Designing a Minibinder Against YabP, Mutation by Mutation

The target is the sporulation protein YabP from Oscillospiraceae.

Target sequence: MEEEKRHFITMENREKLTITEVEDVESFDEEKVVVYTSMGTMTVIGSEFRIHKLNVEDGQLVIEGEIDEIKYSQTRETSNQGGFFSRLFQ

Starting binder, 67 residues: GPIEADLYLRVDEKETPDQILIKAFRLIKEMRKKGIIIPPIVLIPNYKSKRYEILLEDNDLYAEEIN

Computed backbone of the complex, before any changes:
Amino acid sequence: MEEEKRHFITMENREKLTITEVEDVESFDEEKVVVYTSMGTMTVIGSEFRIHKLNVEDGQLVIEGEIDEIKYSQTRETSNQGGFFSRLFQ
Amino acid sequence: GPIEADLYLRVDEKETPDQILIKAFRLIKEMRKKGIIIPPIVLIPNYKSKRYEILLEDNDLYAEEIN
């Protein structure tokens, strides 16, 4: 049995975005979503955003709306540090 | 089969279903960090009411909004 522990995103028609390994959702509104992932902080810009579902087991977040921009705003940290330590040592 | 469980969240009347669902996500992760055994959960917001649904892998869980 295959176990998937990788961060990836998939997007359908710029209307549905699936994000994996979400560690926390910093903020969510209809035009902007900011999430902490295992590969860094991810910002999604668009309109009419709503959460379709959120799987707590693997951190899968599915967003619906119109997606205009996806960017990562922090340098990716190594797996042995994670985002948690960044917050502690600022 | 899966065990039905009640989750109670303190919510503000101004909070959207998305914000409530995010609070549930954080709560469940905190409970798992403390070693509480919680079955797999998929959170699905209900935008047509002030209630939200929590799905277990094979069954639904329901949570109530608490003011």

Every structure and every change in binding described here was computed with a structure prediction model; nothing was measured in the lab.

Trial 1 makes three mutations in the binder's first helix: Asp18Tyr, Phe25Trp and Arg26Ile. In the template, here the starting design, Asp18 packs against the target's Phe28 and Ile51 and hydrogen-bonds to the backbone of Ile51. Phe25 lies against target Glu23, Leu54 and Val56, while Arg26 forms a salt bridge with target Asp24 and a hydrogen bond to the backbone of Val25. Predicted binding is reduced, and the template stays. The model does not settle on a position for the new side chains. A likely factor is that Ile26 has no charge to offer Asp24, though the three changes cannot be separated.

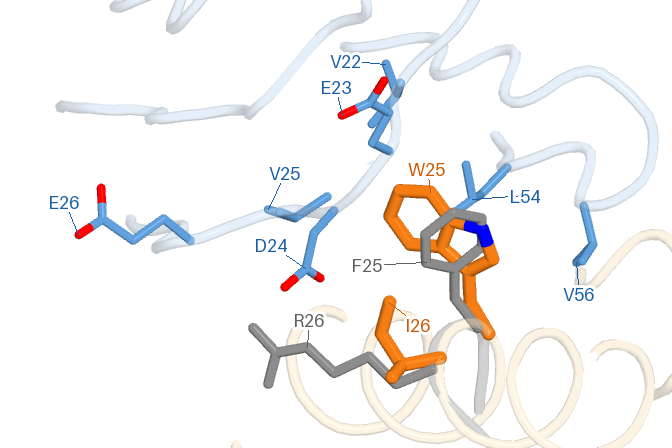
Phe25Trp and Arg26Ile near target residues Glu23, Asp24, Val25, Leu54 and Val56, with the variant laid onto the earlier design's pose; the old side chains are gray, the new ones orange and the target's residues blue. The close-ups each come from a single predicted structure, whose polar contacts are dashed; only those that persist from model to model count as bonds in the text.

Trial 2 stays on the helix with Leu21Gly, Phe25Ser and Arg32Lys. Leu21 packs on the target's Ile51 and Leu54, Phe25 covers Glu23, Leu54 and Val56, and Arg32 makes a salt bridge with target Glu57. The calculation disfavors the combination, so the template is kept. Again the variant's contacts cannot be read with confidence. Glycine and serine offer far less greasy surface than leucine and phenylalanine, which probably matters beside Leu54; Lys32 at least retains the positive charge.

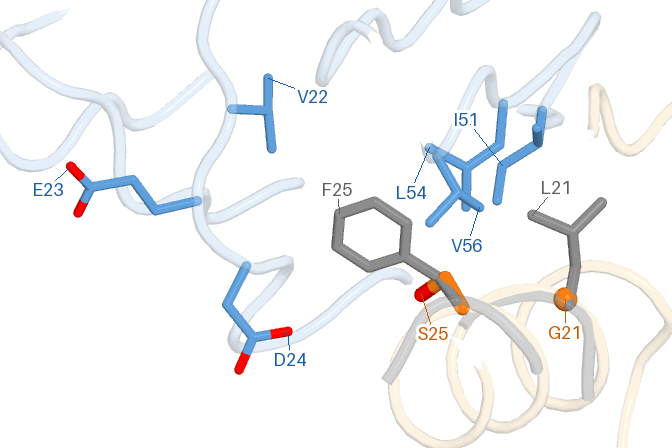
Leu21Gly and Phe25Ser near target residues Glu23, Asp24, Ile51, Leu54 and Val56.

Trial 3 combines Asp18Met, Leu21Tyr and Ile28Val. Asp18 and Leu21 both touch target Ile51, with Asp18 also reaching Phe28 and Leu21 reaching Leu54. Ile28, further along the helix, packs on Val56. Predicted binding is reduced, and the template does not change. No reliable placement emerges for the three new residues. Methionine cannot replace aspartate's hydrogen bond to the Ile51 backbone, which may contribute, but the trial does not show which mutation is responsible.

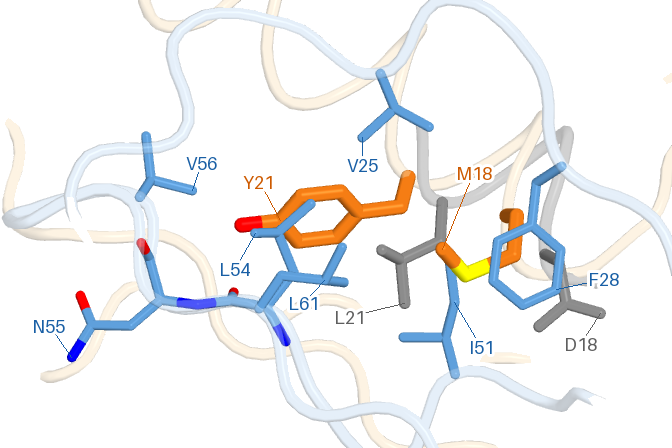
Asp18Met and Leu21Tyr near target residues Phe28, Ile51, Leu54 and Val56, with the variant laid onto the earlier design's pose.

Trial 4 pairs two helix mutations, Phe25Lys and Arg26Tyr, with Ile44Tyr on the binder's second strand. Phe25 packs on target Glu23, Leu54 and Val56, and Arg26 holds Asp24 and the Val25 backbone. Ile44 has only marginal contact with His52 and Lys53. The calculation ranks this variant below the template, which is retained. Its interface is not predicted confidently. One plausible reason is that Lys25 places a charge where the template has a greasy ring against Leu54 and Val56.

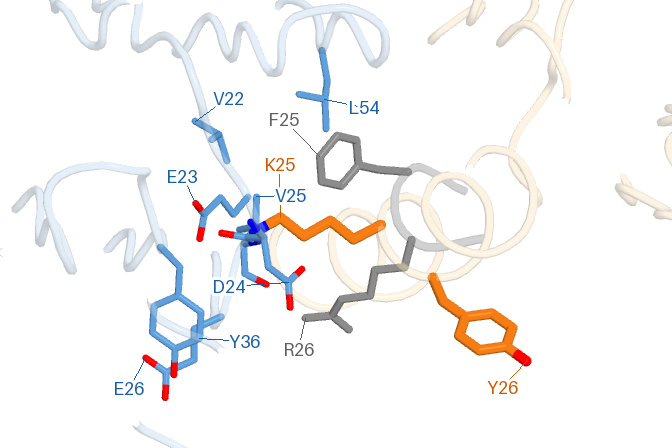
Phe25Lys and Arg26Tyr near target residues Glu23, Asp24, Val25 and Leu54, with the variant laid onto the earlier design's pose.

Trial 5 brings together Asp18Leu, Arg26Gln and Val42Phe. Asp18 and Arg26 are the two helix residues whose side chains bond to the backbones of target Ile51 and Val25, and Arg26 also pairs with Asp24. Val42, on the second strand, packs on target Lys53 and Asn55. Once more predicted binding is reduced and the template carries on. The new contacts are too uncertain to interpret. Leucine and glutamine both remove a charge, a possible cost, although Val42Phe could equally be involved.

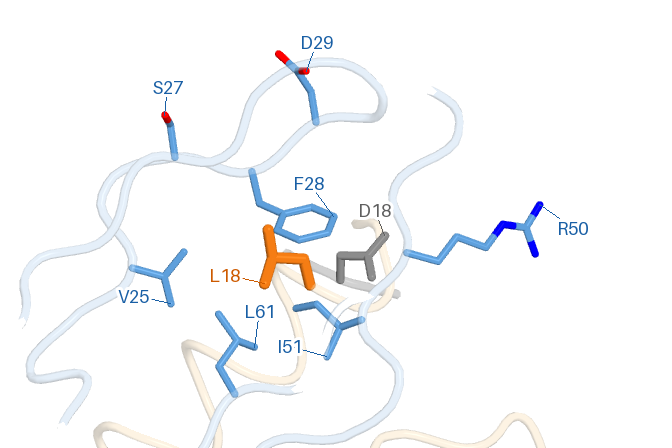
Asp18Leu near target residues Val25, Phe28, Arg50 and Ile51, with the variant laid onto the earlier design's pose.

Trial 6 is a single mutation, Asp18Glu, which lengthens the acidic side chain that packs on target Phe28 and Ile51 and bonds to the Ile51 backbone. Predicted binding is essentially unchanged, so the template stays as it is. Glu18 still packs on Phe28 and Ile51 but no longer makes the backbone hydrogen bond, and neighboring Ile22 loses its contacts with the same two target residues. Keeping the negative charge may help offset those losses.

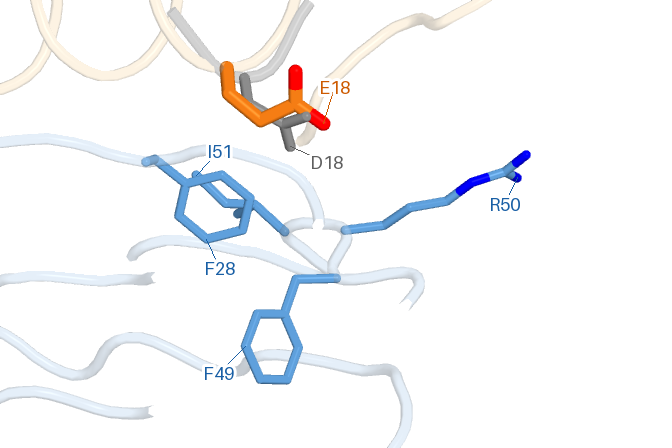
Asp18Glu near target residues Phe28, Phe49, Arg50 and Ile51.

Trial 7 also tests one change, Ile28Leu, at a helix position whose side chain packs on target Val56. The calculation sees no real difference, and the template is not replaced. Leu28 packs on Val56 just as isoleucine does. Nearby, binder Arg32 trades its salt bridge with target Glu57 for a hydrogen bond to the Val56 backbone. The similar size and greasiness of the two side chains fit the neutral result.

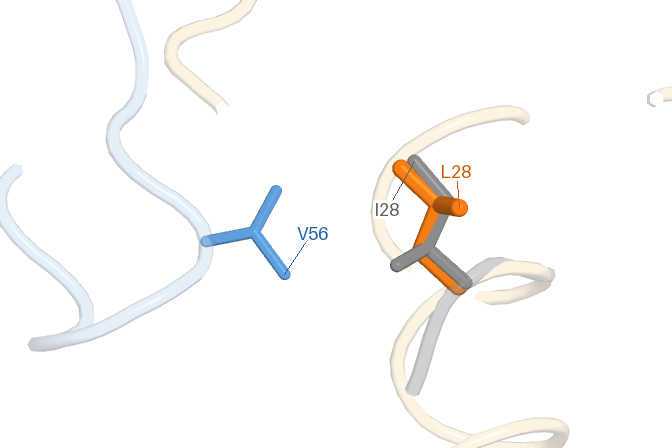
Ile28Leu near target residue Val56.

Trial 8 returns to the second strand with Ile44Trp alone. Ile44 only grazes target His52 and Lys53. Predicted binding is greatly improved, and Ile44Trp joins the template. Trp44 itself has no steady contact with the target; instead, the whole binder shifts. Asp18 now packs on target Arg50 and forms a salt bridge with it, and binder Leu56 reaches Val56. In exchange, Ile41 gives up its backbone hydrogen bond with Val56, and Val42 its packing on Lys53 and Asn55. The new charge pair may help, but the contacts do not explain why this tryptophan moves the pose.

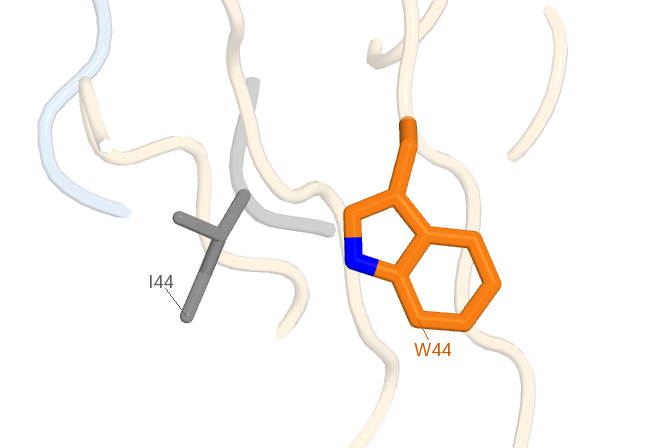
Ile44Trp, with the old binder laid onto the new pose; no target residue is close enough to be drawn.

Trial 9 adds Pro17Leu, Phe25Tyr and Leu56Pro to the shifted template. Pro17, near the start of the helix, has no steady target contact. Phe25 packs on target Leu54 and Val56, and Leu56, on the binder's third strand, packs on Val56. The prediction falls sharply, and the template is kept. The variant has no trustworthy pose. Proline fits poorly within strands because its backbone cannot donate a hydrogen bond, so Leu56Pro is a reasonable suspect, not a proven one.

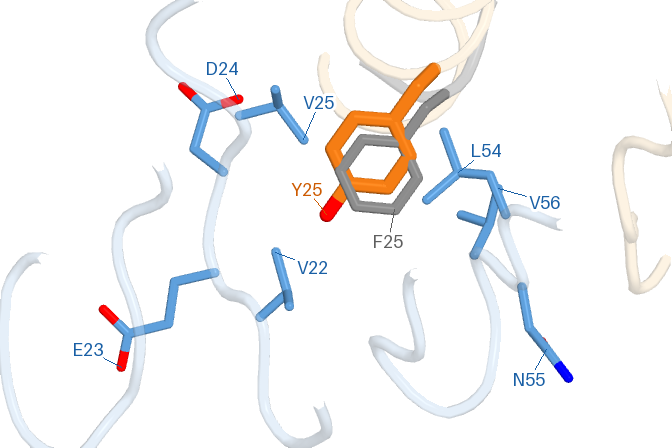
Phe25Tyr near target residues Glu23, Asp24, Val25, Leu54 and Val56.

Trial 10 changes three helix residues: Phe25Trp, Leu27Ile and Ile28Val. Phe25 packs on target Leu54 and Val56, Ile28 packs on Val56, and Leu27 makes no steady target contact. The trio is favored by the calculation, a plain improvement, and all three mutations enter the template. Trp25 reaches Val22 and Asp24 as well as Leu54 and Val56, and its side chain hydrogen-bonds to the Asn55 backbone. Val28 still packs on Val56. There are losses too, including the salt bridge between Asp18 and target Arg50. Tryptophan's larger aromatic surface is the likeliest contributor, but the trial does not isolate it.

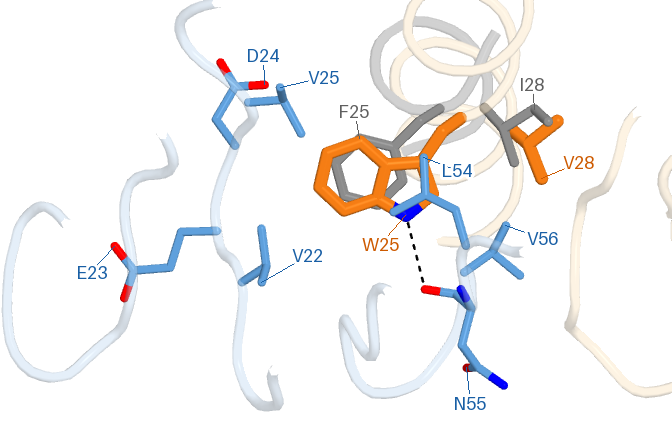
Phe25Trp and Ile28Val near target residues Val22, Asp24, Leu54, Asn55 and Val56.

Trial 11 combines Gln19Glu and Arg32Lys on the helix with Pro40Arg on the second strand. Gln19 only brushes target Phe28, Arg32 packs on Val56 and pairs with Glu57, and Pro40 touches nothing on the target. Predicted binding is improved again, and the three mutations are carried forward. Lys32 keeps the salt bridge with Glu57 and packs on that residue instead of Val56. Neither Glu19 nor Arg40 has a steady target contact, so the interface gives no clear reason for the gain.

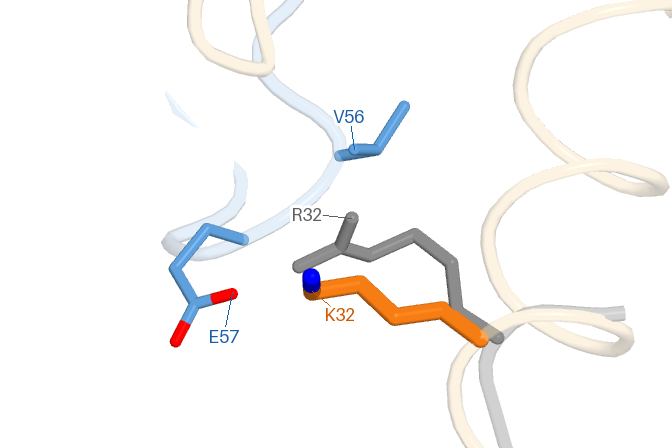
Arg32Lys near target residues Val56 and Glu57.

Trial 12 changes position 44 back with Trp44Ile. In the current template, Trp44 makes no steady contact with the target. Predicted binding is unchanged, so the template keeps its tryptophan. Ile44 has no steady target contact either. The large effect seen in trial 8 therefore depends on context: with the later mutations in place, the model no longer distinguishes the two residues.

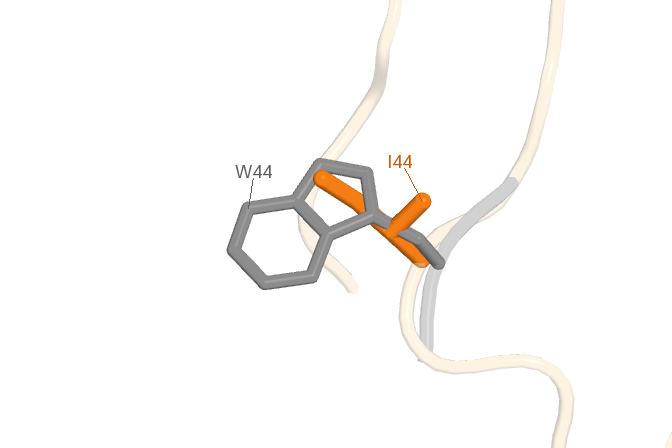
Trp44Ile, with no target residue close enough to be drawn.

Trial 13 gathers Val28Ile on the helix, Asn59Arg in a loop and Tyr62Phe on the fourth strand. Val28 packs on target Val56. Asn59 packs on Val56 and Glu57, and its backbone hydrogen-bonds to both Asn55 and the Val56 backbone. Tyr62 packs on Lys53. The calculation disfavors the set, and the template stands. Arg59 gains a salt bridge with Glu57 but loses the bond to Asn55, while Ile28 and Phe62 keep their packing. An added charge pair is evidently not enough here, and the contacts do not identify the cause.

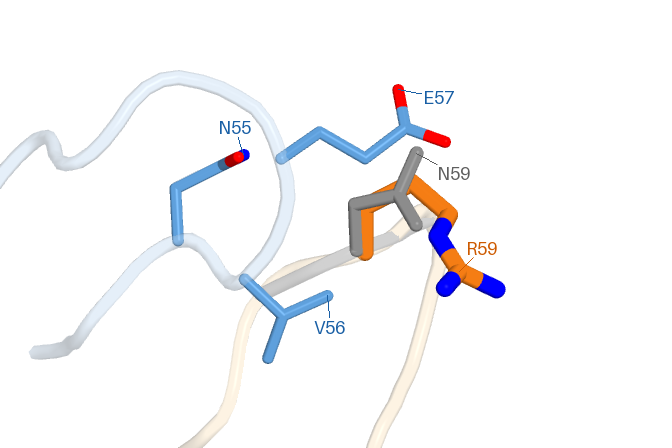
Asn59Arg near target residues Asn55, Val56 and Glu57.

Trial 14 tests Trp25Met and Lys29Val on the helix with Leu61Ile on the fourth strand. Trp25 touches target Val22, Asp24, Leu54 and Val56 and bonds to the Asn55 backbone. Lys29 hydrogen-bonds to the Glu23 backbone and packs on Val56; Leu61 pairs backbone to backbone with Leu54 and also packs on Val56. Predicted binding is reduced, leaving the template in place. Met25 packs only on Leu54, and Val29 retains Val56 but not the hydrogen bond. Ile61 preserves both of leucine's contacts. The smaller, non-aromatic Met25 probably covers too little, though Lys29Val may share the cost.

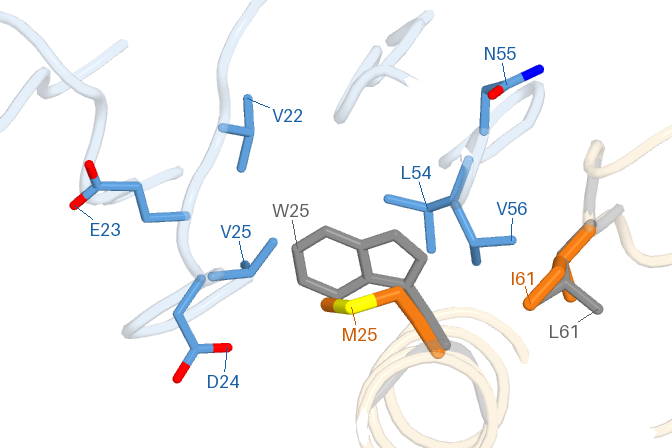
Trp25Met and Leu61Ile near target residues Val22, Asp24, Leu54, Asn55 and Val56.

Trial 15 joins Val28Thr, Asp58Gly and Tyr62Pro. Val28 packs on target Val56, Asp58 in the loop makes slight contact with Asn55, and Tyr62 packs on Lys53 from the fourth strand. The predicted loss is large, and the template is unchanged. Thr28 still packs on Val56, Gly58 has no steady contact, and Pro62 leaves Lys53 for a marginal touch on His52. Replacing tyrosine with a smaller residue that suits strands badly is a plausible problem, but the other two mutations remain possible contributors.

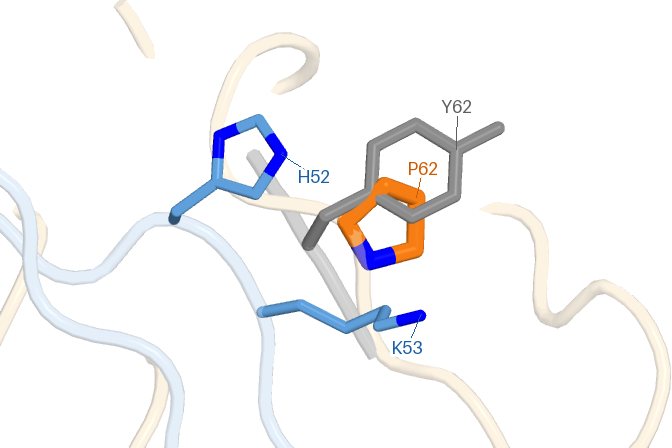
Tyr62Pro near target residues His52 and Lys53.

Trial 16 is Pro45Phe, in the loop after the second strand. Pro45 packed on target Ile51 in the starting design, but in the current template it has no steady contact with the target. By itself, this mutation is strongly disfavored by the calculation, and proline stays. Phe45 does not touch the target either, and Leu21 even gains packing on Leu54. The interface contacts therefore do not account for the drop; an effect on the binder's own fold is possible but not shown.

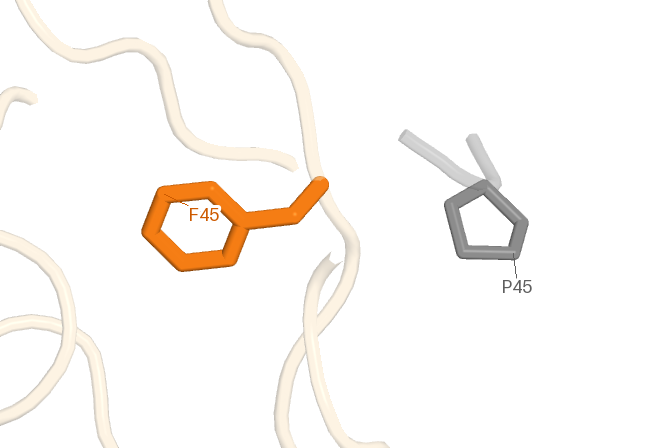
Pro45Phe, with the old binder laid onto the new pose and no target residue close enough to be drawn.

Trial 17 is Asp60Leu on the fourth strand. Asp60 packs on target Lys53, forms a salt bridge with it and hydrogen-bonds to Asn55. Predicted binding holds level, and the template retains aspartate. Leu60 packs on both Lys53 and Asn55 but gives up the polar bonds, and neighboring Asn59 loses its backbone hydrogen bond to Asn55. Greasy contact may make up for the lost charge pair, so the model does not treat that pair as essential.

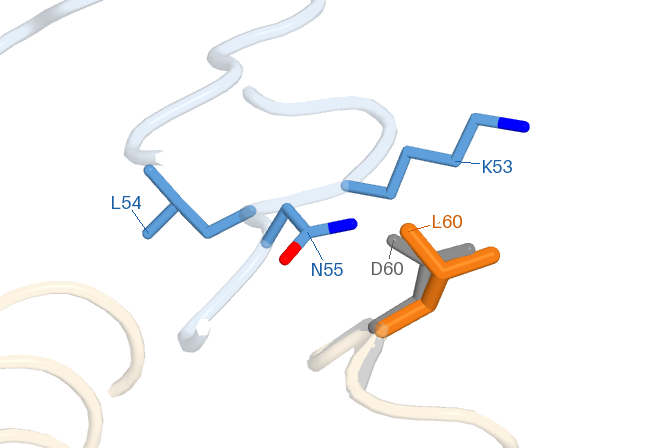
Asp60Leu near target residues Lys53, Leu54 and Asn55.

Trial 18 introduces Lys29Phe, Asp58Tyr and Asp60Gln together. Lys29 bonds to the Glu23 backbone and packs on target Val56, Asp58 barely meets Asn55, and Asp60 engages Lys53 and Asn55. Predicted binding is much reduced, and none of the three is adopted. Phe29 packs on Val56 and the target's Phe85 but cannot replace lysine's hydrogen bond. Tyr58 has no steady contact, and Gln60 packs on Lys53 and Asn55 without the salt bridge. The lost bond at position 29 may contribute, but the mutations are not separated.

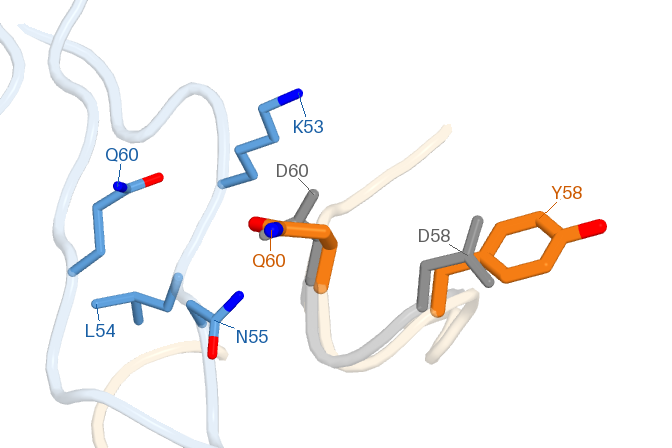
Asp58Tyr and Asp60Gln near target residues Lys53, Leu54 and Asn55, with the old binder laid onto the new pose.

Trial 19 alters three contact residues at once: Trp25Arg, Lys32Ser and Leu61Asp. Trp25 spans target Val22, Asp24, Leu54 and Val56, Lys32 pairs with Glu57, and Leu61 packs on Val56 while its backbone bonds with that of Leu54. The calculation marks the variant down heavily, and the template remains. The model gives no dependable position for the new side chains. Charged residues at 25 and 61 probably suit the greasy surface of Leu54 and Val56 poorly, while Ser32 cannot form a salt bridge with Glu57.

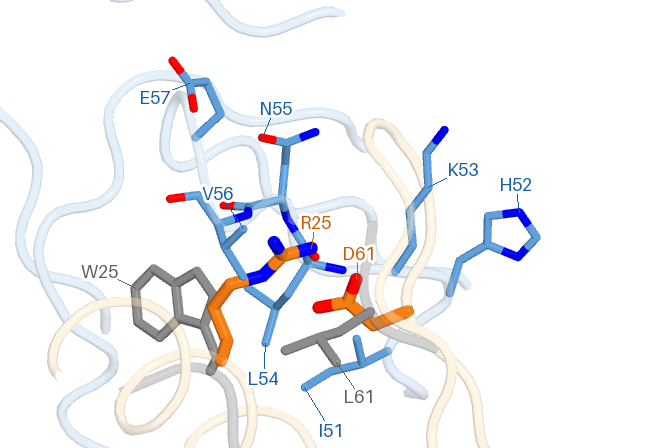
Trp25Arg and Leu61Asp near target residues Lys53, Leu54, Asn55, Val56 and Glu57, with the variant laid onto the earlier design's pose.

The best design overall is therefore the template that emerged from trial 11. It differs from the start by Gln19Glu, Phe25Trp, Leu27Ile, Ile28Val, Arg32Lys, Pro40Arg and Ile44Trp, and its predicted binding is far better than the starting design's.

Final binder: GPIEADLYLRVDEKETPDEILIKAWRIVKEMKKKGIIIPRIVLWPNYKSKRYEILLEDNDLYAEEIN

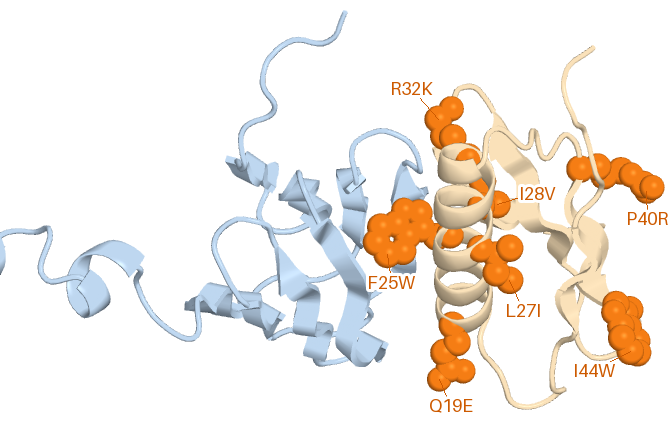
The whole final complex, with the target in pale blue, the binder in pale orange and the side chains that differ from the start as orange spheres.

What does this target want from a binder? The predictions favor a helix that lays greasy side chains over the target's Val25, Phe28, Ile51, Leu54 and Val56, with polar groups placed around them. Position 25 is the broadest contact and seems to want a large aromatic residue. Tryptophan is part of one improved combination, but also of a poorer one in trial 1, so its neighbors matter. Serine, lysine, methionine and arginine there all appear in weaker variants, as does tyrosine. Position 28 needs something modest and greasy to meet Val56: isoleucine and leucine score alike, and valine works in the final design.

Around that core, charge should complement the target. An acidic residue at 18 suits the area near Ile51 and Arg50, and glutamate is tolerated. Arginine at 26 answers Asp24, and a basic residue at 32 answers Glu57. Lysine at 29 reaches the Glu23 backbone, and both variants that remove it do worse, though always alongside other mutations. On the fourth strand, leucine at 61 and tyrosine at 62 are the safer choices, while position 60 accepts either aspartate or leucine.

The predictions advise against phenylalanine at 45, the clearest single-mutation loss. They also give reason for caution with proline in the strands and with charges facing Leu54 and Val56, although those changes were tested only in combination. Finally, residues that never touch the target can still matter: tryptophan at 44 brings a large predicted gain in the starting design, yet makes no difference once the later mutations are present.